Tuning a minibinder for a bacterial DUF2190 family protein

The target is a bacterial DUF2190 family protein: MTNLAITAADVRIVAIWEMMPDGPVNETVAAGVPVREDATTGKYTPGNGSDTTENQIRGIAVNSAVAGETITPMKKGVLDIGDALSSYSYGVPIYLSDTDGTLANTAGSQSVIVGRVIAAWGNTTADKLLLVDL

The starting minibinder is: SEEEEINRRVMDRLRESFVGYLEERGLEPTEENYRAFVERLARMFYGDDPERQRRFLRLGERELEKWRAAQ

Backbone model:
Amino acid sequence: MTNLAITAADVRIVAIWEMMPDGPVNETVAAGVPVREDATTGKYTPGNGSDTTENQIRGIAVNSAVAGETITPMKKGVLDIGDALSSYSYGVPIYLSDTDGTLANTAGSQSVIVGRVIAAWGNTTADKLLLVDL
Amino acid sequence: SEEEEINRRVMDRLRESFVGYLEERGLEPTEENYRAFVERLARMFYGDDPERQRRFLRLGERELEKWRAAQ
């Protein structure tokens, strides 16, 4: 399992098909982090593939937020995540990692596919984008 | 810069964020737990960028020093 190395400032929305409602974060969340809804507070919090509670991902954060702020997680769409996908072939699935708030190139303990690597529109560059399909 | 702005926003709320982190996990407020918390944030924001992570970690240590001085 190799975790994707996402820098929050590199995260850009390319296409939106379905977003989760804007809502507060339970803890600090960086852009690019897979989030679940915390069962106690109802707020967005980082998730992971380690168990059936942590793996209930609702979307990928597209903005960063600290206490008192909100995020609008992407449920379905396309994200540019900088160079995080540069080592992976087009069409490969991207998974939820067992590392908290992280994506990976292989499945964690709970197998959750977040999406896959796709080409930029027109495919005239070497850009690799994340298709999000949760 | 975008990095400086992100870091400023995070550090302005870092003590509050640390308290929430501890409460959710049932942890004690130790330097070890603080450092682990700040390292987790550095990875979350700056992936595999060791320079930006180091800058973030230095800011986290400055916040700890301010907290100690206020005791």
């Amino acid at each position: 399992m190799t975790n994707l190395a996402i820098t929050a400032a590199d995260v850009r929305i390319v296409a939106i098909w379905e977003m989760m409602p804007d809502g507060p974060v339970n803890e600090t969340v960086a852009a690019g982090v897979p989030v679940r809804e915390d069962a106690t507070t109802g707020k967005y919090t980082p998730g992971n593939g380690s168990d059936t509670t942590e793996n209930q991902i609702r979307g990928i954060a597209v903005n960063s937020a600290v206490a008192g702020e909100t995020i609008t997680p992407m449920k379905k769409g396309v994200l540019d995540i900088g160079d995080a996908l540069s080592s992976y072939s087009y069409g490969v699935p991207i998974y939820l990692s067992d590392t908290d708030g992280t994506l990976a190139n292989t499945a964690g303990s709970q197998s959750v596919i977040v999406g896959r690597v796709i080409a930029a529109w027109g495919n005239t560059t070497a850009d690799k984008l994340l298709l999000v399909d949760l | 810069s975008e990095e400086e702005e992100i870091n400023r926003r995070v550090m302005d709320r870092l003590r509050e964020s640390f308290v929430g982190y501890l409460e959710e996990r049932g942890l004690e407020p130790t330097e070890e737990n603080y450092r682990a918390f700040v390292e987790r944030l550095a990875r979350m924001f700056y992936g595999d960028d060791p320079e930006r992570q180091r800058r973030f970690l230095r800011l986290g240590e400055r916040e700890l020093e301010k907290w100690r001085a206020a005791q």

All structures and binding effects here are computed, not measured, with each verdict reflecting how a structure prediction rates the interface.

What does Glu16→Lys/Phe45→Tyr/Tyr46→His do to the starting design? The binder's Glu16 grazes target Ala67, and its Tyr46 grazes Ile6 and Thr7. Its Phe45 rests against Thr28, Ala30 and Ser64 and shares a backbone hydrogen bond with Ala8. This mutant ranks lower and has no reliable docked structure. An extra hydroxyl may crowd the Phe45 site, though any of the substitutions could be responsible.

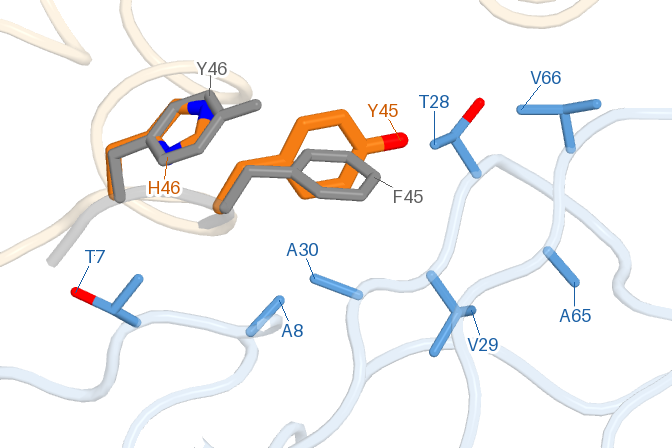
Phe45→Tyr and Tyr46→His near target Thr7, Ala8 and Ala30, with old side chains gray, new ones orange and target residues blue. Dashes in these pictures mark polar contacts in a single prediction; a bond that most other predictions lack is treated as absent in the text.

How does Arg9→Thr/Arg25→Lys/Arg40→His fare? The binder's Arg9 forms a salt bridge with target Glu69 and hydrogen-bonds to the Ser64 backbone, while Arg25 and Arg40 each pair with both Glu27 and Asp100. Predicted affinity falls, and the binder's placement becomes uncertain. Giving up three arginines probably weakens the pairing with these acids, but their separate contributions are unknown.

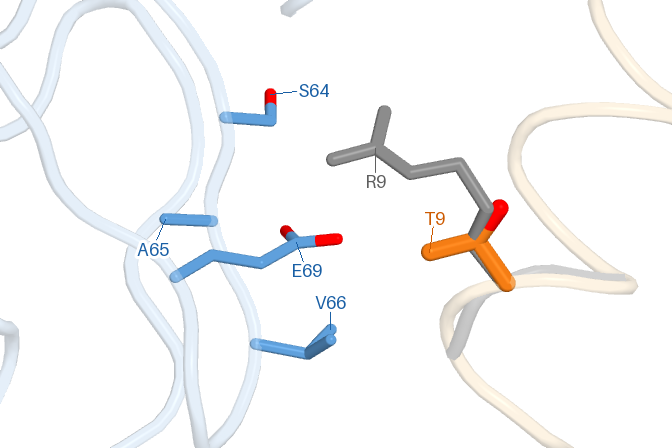
Arg9→Thr beside target Ser64, Val66 and Glu69.

What about Arg13→Tyr? This first-helix arginine lies against target Val66 and hydrogen-bonds to the Ala67 backbone. The mutant scores below the starting design, with no trustworthy binding mode. A rigid ring may be unable to follow the surface as a flexible arginine does.

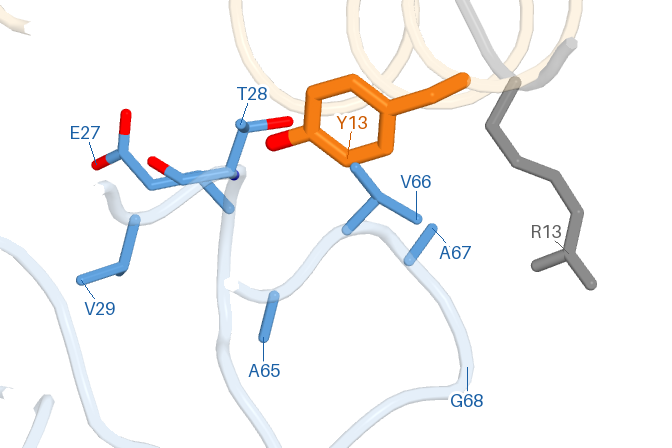
Arg13→Tyr near target Val66 and Ala67.

Does Arg9→Lys matter? It keeps the positive charge at the residue touching target Glu69 and Ser64. Predicted affinity is essentially unchanged. Lysine reproduces both interactions and adds packing on target Val66, which the binder's Val10 lets go, so the exchange looks even. The starting design remains the current lead.

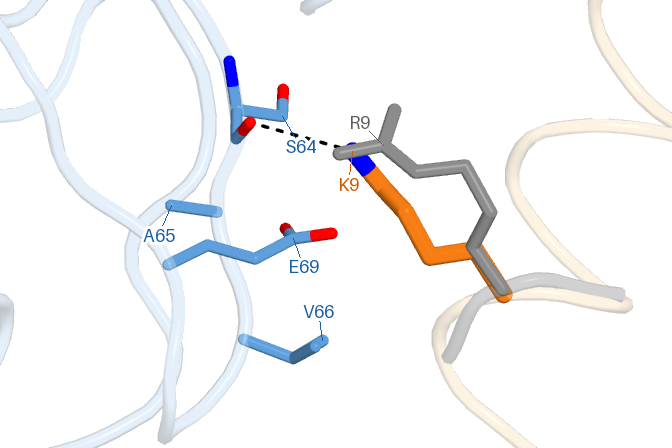
Arg9→Lys with target Ser64, Val66 and Glu69.

What happens with Met44→Val? From the second helix, the methionine reaches target Val29, Ala30 and Val33. The mutant is predicted to bind more weakly and cannot be placed with confidence. Valine is also nonpolar, but its short, branched shape probably fits this patch less well.

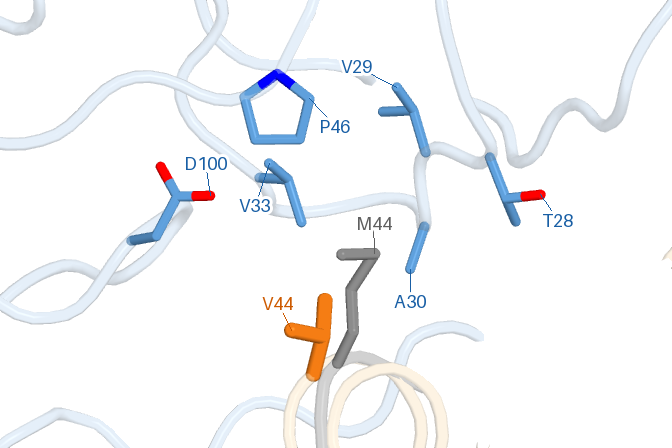
Met44→Val facing target Val29, Ala30 and Val33.

Where does Glu24→Phe land? This first-helix glutamate hydrogen-bonds to target Asn26 and forms a salt bridge with Arg36, while lying close to the negative Glu27 and Asp38. Predicted affinity rises, and the mutant becomes the current lead. The ring settles against target Asn26, Glu27, Asp38 and Thr45, although the binder's Ser17 loses a hydrogen bond to Thr28. Relief from charge repulsion, perhaps aided by the packing, seems to outweigh the lost bonds.

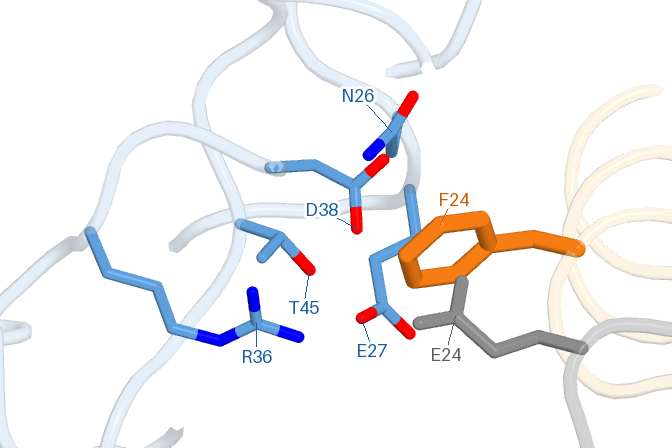
Glu24→Phe among target Asn26, Glu27, Arg36, Asp38 and Thr45.

How does the current lead take Glu16→Gln/Tyr21→Trp/Leu41→Asp? The binder's Glu16 and Tyr21 only brush target Ala67 and Glu27, respectively, while Leu41 sits against Thr28. The mutant ranks far lower, without a dependable pose. A charge replacing a packed leucine is a plausible cause, though the bulkier tryptophan or the glutamine could contribute.

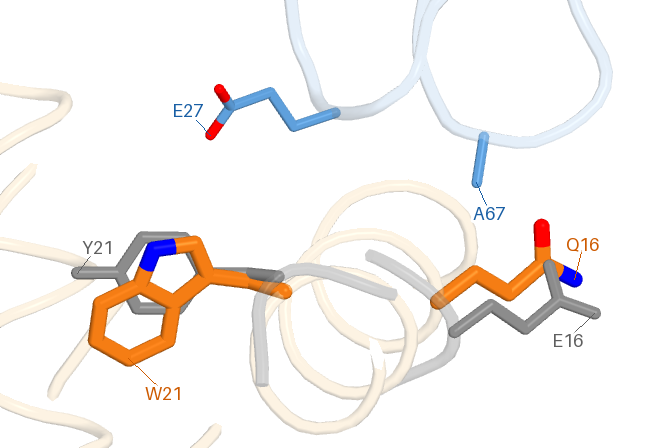
Glu16→Gln and Tyr21→Trp near target Ala67 and Glu27.

What does removing a hydroxyl with Ser17→Ala do? In the current lead, this first-helix serine makes only glancing contact with target Thr28, Val66 and Ala67. Predicted affinity drops. Alanine retains just the faint touch on Thr28. Such small changes explain little, although the hydroxyl's bond to Thr28 in the starting design suggests it has some value.

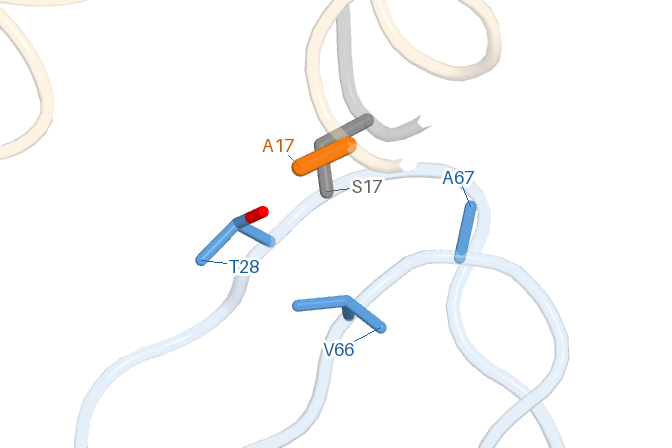
Ser17→Ala near target Thr28, Val66 and Ala67.

And Asp48→Asn? The aspartate sits in the loop after the second helix and just reaches target Ala5. The mutant scores below the current lead, and its docking is uncertain. The contacts offer no clear reason.

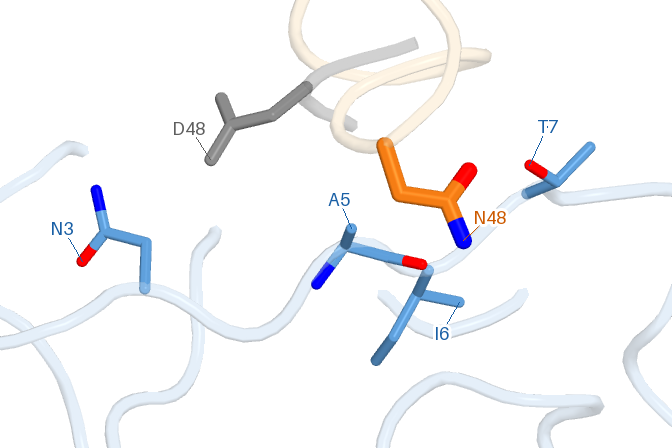
Asp48→Asn beside target Ala5, Ile6 and Thr7.

What comes of the combination Arg9→His/Phe24→Ser/Asp48→Asn? In the current lead, Arg9 is only loosely in touch with target Glu69, Phe24 lies against Asn26, Glu27, Asp38 and Thr45, and Asp48 skims Ala5. This mutant is predicted to bind far more tightly and takes over as the current lead.

The new His9 packs against target Val66 and Glu69 and hydrogen-bonds to the latter. Ser24 hydrogen-bonds to target Asn26, while Asn48 rests on Ala5 and hydrogen-bonds to Thr7. Elsewhere, binder Val10 gains contact with Thr28, and Ser17 meets Glu27 and bonds to the Thr28 backbone. Binder Arg13 loses its bond to Ala67, and Met44 leaves Val29. The binder appears to reseat itself, with position 24 still uncharged. No single substitution can take the credit, and since Asp48→Asn alone ranks lower, its effect may depend on the others.

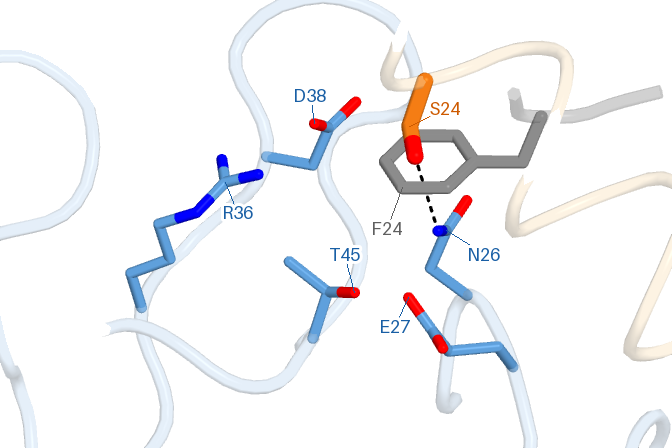
Phe24→Ser among target Asn26, Glu27, Asp38 and Thr45.

What is the effect of Ile6→Thr/Glu16→Asp/Phe45→Tyr? The binder's Ile6 and Glu16 hardly reach target Ala9 and Ala67. Its Phe45 nestles among Ala8, Thr28, Ala30 and Ser64, keeping the backbone bond to Ala8. Predicted affinity falls sharply, and no convincing complex emerges. Both mutants carrying Tyr45 rank lower, consistent with a snug site, but both also change Glu16, so the cause remains open.

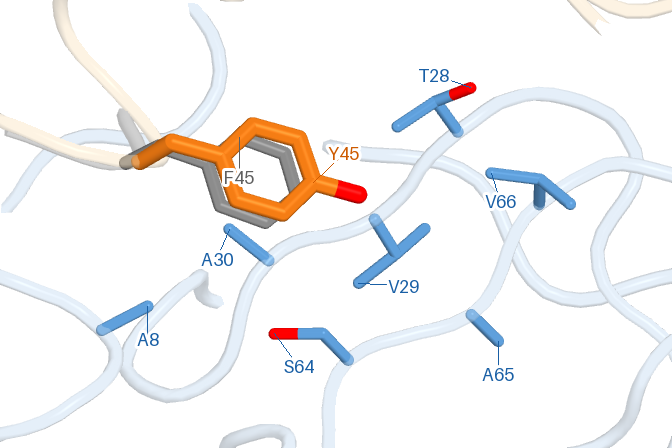
Phe45→Tyr amid target Ala8, Thr28, Ala30 and Ser64.

How does the charge reversal Arg25→Glu play out? The binder's arginine bridges target Glu27 and Asp100, with the positive Arg36 also nearby. The mutant ranks far below the current lead. It docks differently, and the glutamate has no lasting target contact. Most likely, two attractions have turned into repulsions.

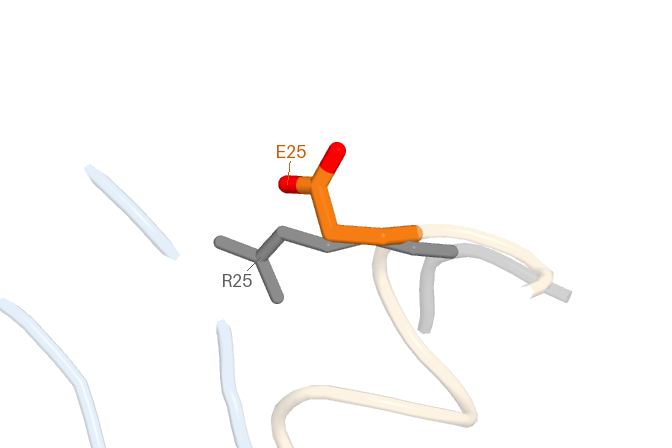
Arg25→Glu, with no target residue close enough to be drawn.

Does Asn48→Thr make a difference? The loop asparagine touches target Ala5 and hydrogen-bonds to Thr7. The two designs score about level, so the current lead keeps Asn48. Threonine preserves both contacts and adds a backbone hydrogen bond with target Thr7, suggesting that either small, neutral polar residue can serve here.

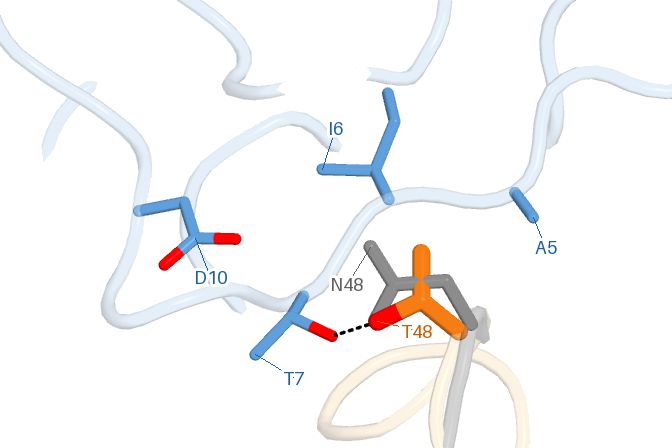
Asn48→Thr beside target Ala5 and Thr7.

What follows from Val10→Gln? This first-helix valine packs against target Thr28. The mutant is predicted to bind much more weakly, with no well-defined position on the target. A longer, polar side chain probably fits poorly where a compact nonpolar one sits.

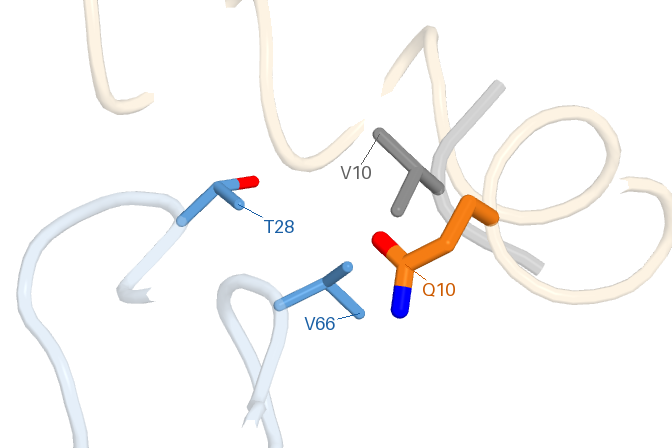
Val10→Gln near target Thr28 and Val66.

Where does Tyr21→Met/Arg40→Lys/Met44→Phe rank? The binder's Tyr21 leans on target Glu27, Arg40 forms salt bridges with Glu27 and Asp100, and Met44 covers Ala30 and Val33. It comes in far below the current lead and lacks a credible pose. Lysine may span two acids less well, and phenylalanine, like valine, may lack methionine's adaptable shape, but neither is isolated from the other or from the loss of tyrosine.

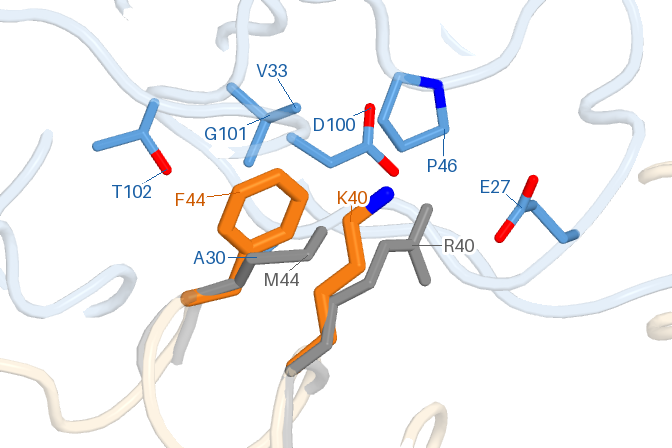
Met44→Phe and Arg40→Lys near target Glu27, Ala30, Val33 and Asp100.

What about His9→Glu/Arg25→Ser/Leu41→Thr? The binder's His9 contacts target Val66 and Glu69, Arg25 pairs with Glu27 and Asp100, and Leu41 rests on Thr28. Predicted affinity drops steeply, leaving the docking unresolved. The mutant puts an acid where it would face Glu69, removes a positive charge and shrinks a packing residue, any of which could hurt.

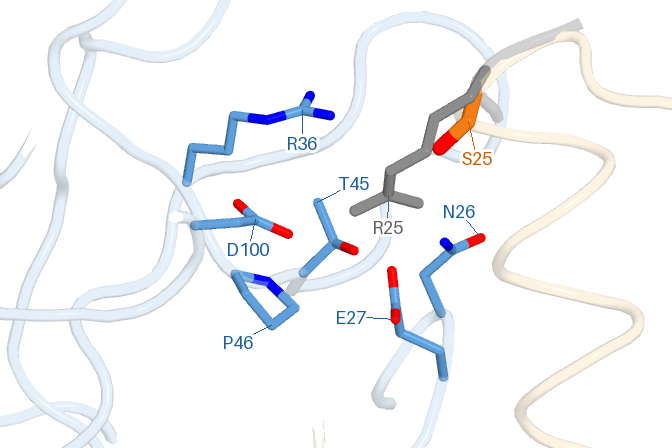
Arg25→Ser near target Glu27, Arg36 and Asp100.

The best design overall carries Arg9→His/Glu24→Ser/Asp48→Asn relative to the start. It ranks far higher and has a confidently predicted interface: SEEEEINRHVMDRLRESFVGYLESRGLEPTEENYRAFVERLARMFYGNDPERQRRFLRLGERELEKWRAAQ

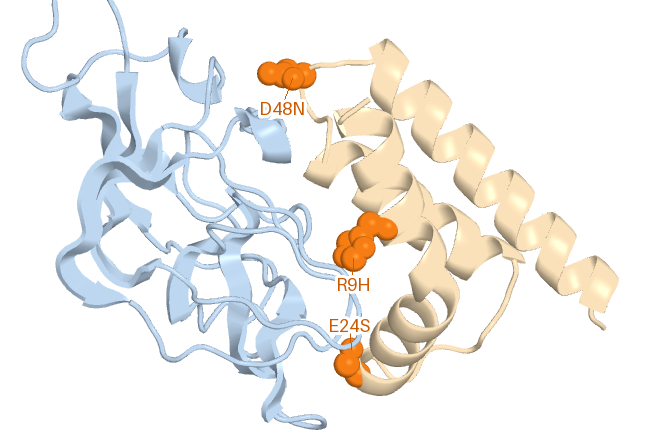
The final complex, with the target pale blue, the binder pale orange and side chains that differ from the start as orange spheres.

The predictions favor a binder that answers the target's acids. Arginines at binder positions 25 and 40 pair with target Glu27 and Asp100, with direct evidence only for Arg25. Position 24 does better uncharged, and position 9 meets target Glu69 with histidine in the best design, while arginine and lysine perform alike in the starting one. Acids at 9, 24 and 25 are best avoided.

The favored packing puts binder Val10 and Leu41 on target Thr28, Arg13 on Val66, Met44 over Ala30 and Val33, and Phe45 beside Ala8. Single substitutions argue against glutamine at 10, tyrosine at 13 and valine at 44. The case against polar residues at 41 or tyrosine at 45 rests only on combined changes.

Finally, the models favor small hydrogen-bonding side chains: binder Ser17 for target Thr28, Ser24 for Asn26, and asparagine or threonine at 48 for Thr7, the last two positions in the company of His9. Backbone bonds from binder Gly20, Phe45 and Gly47 to target Asn26, Ala8 and Ile6 complete the predicted interface.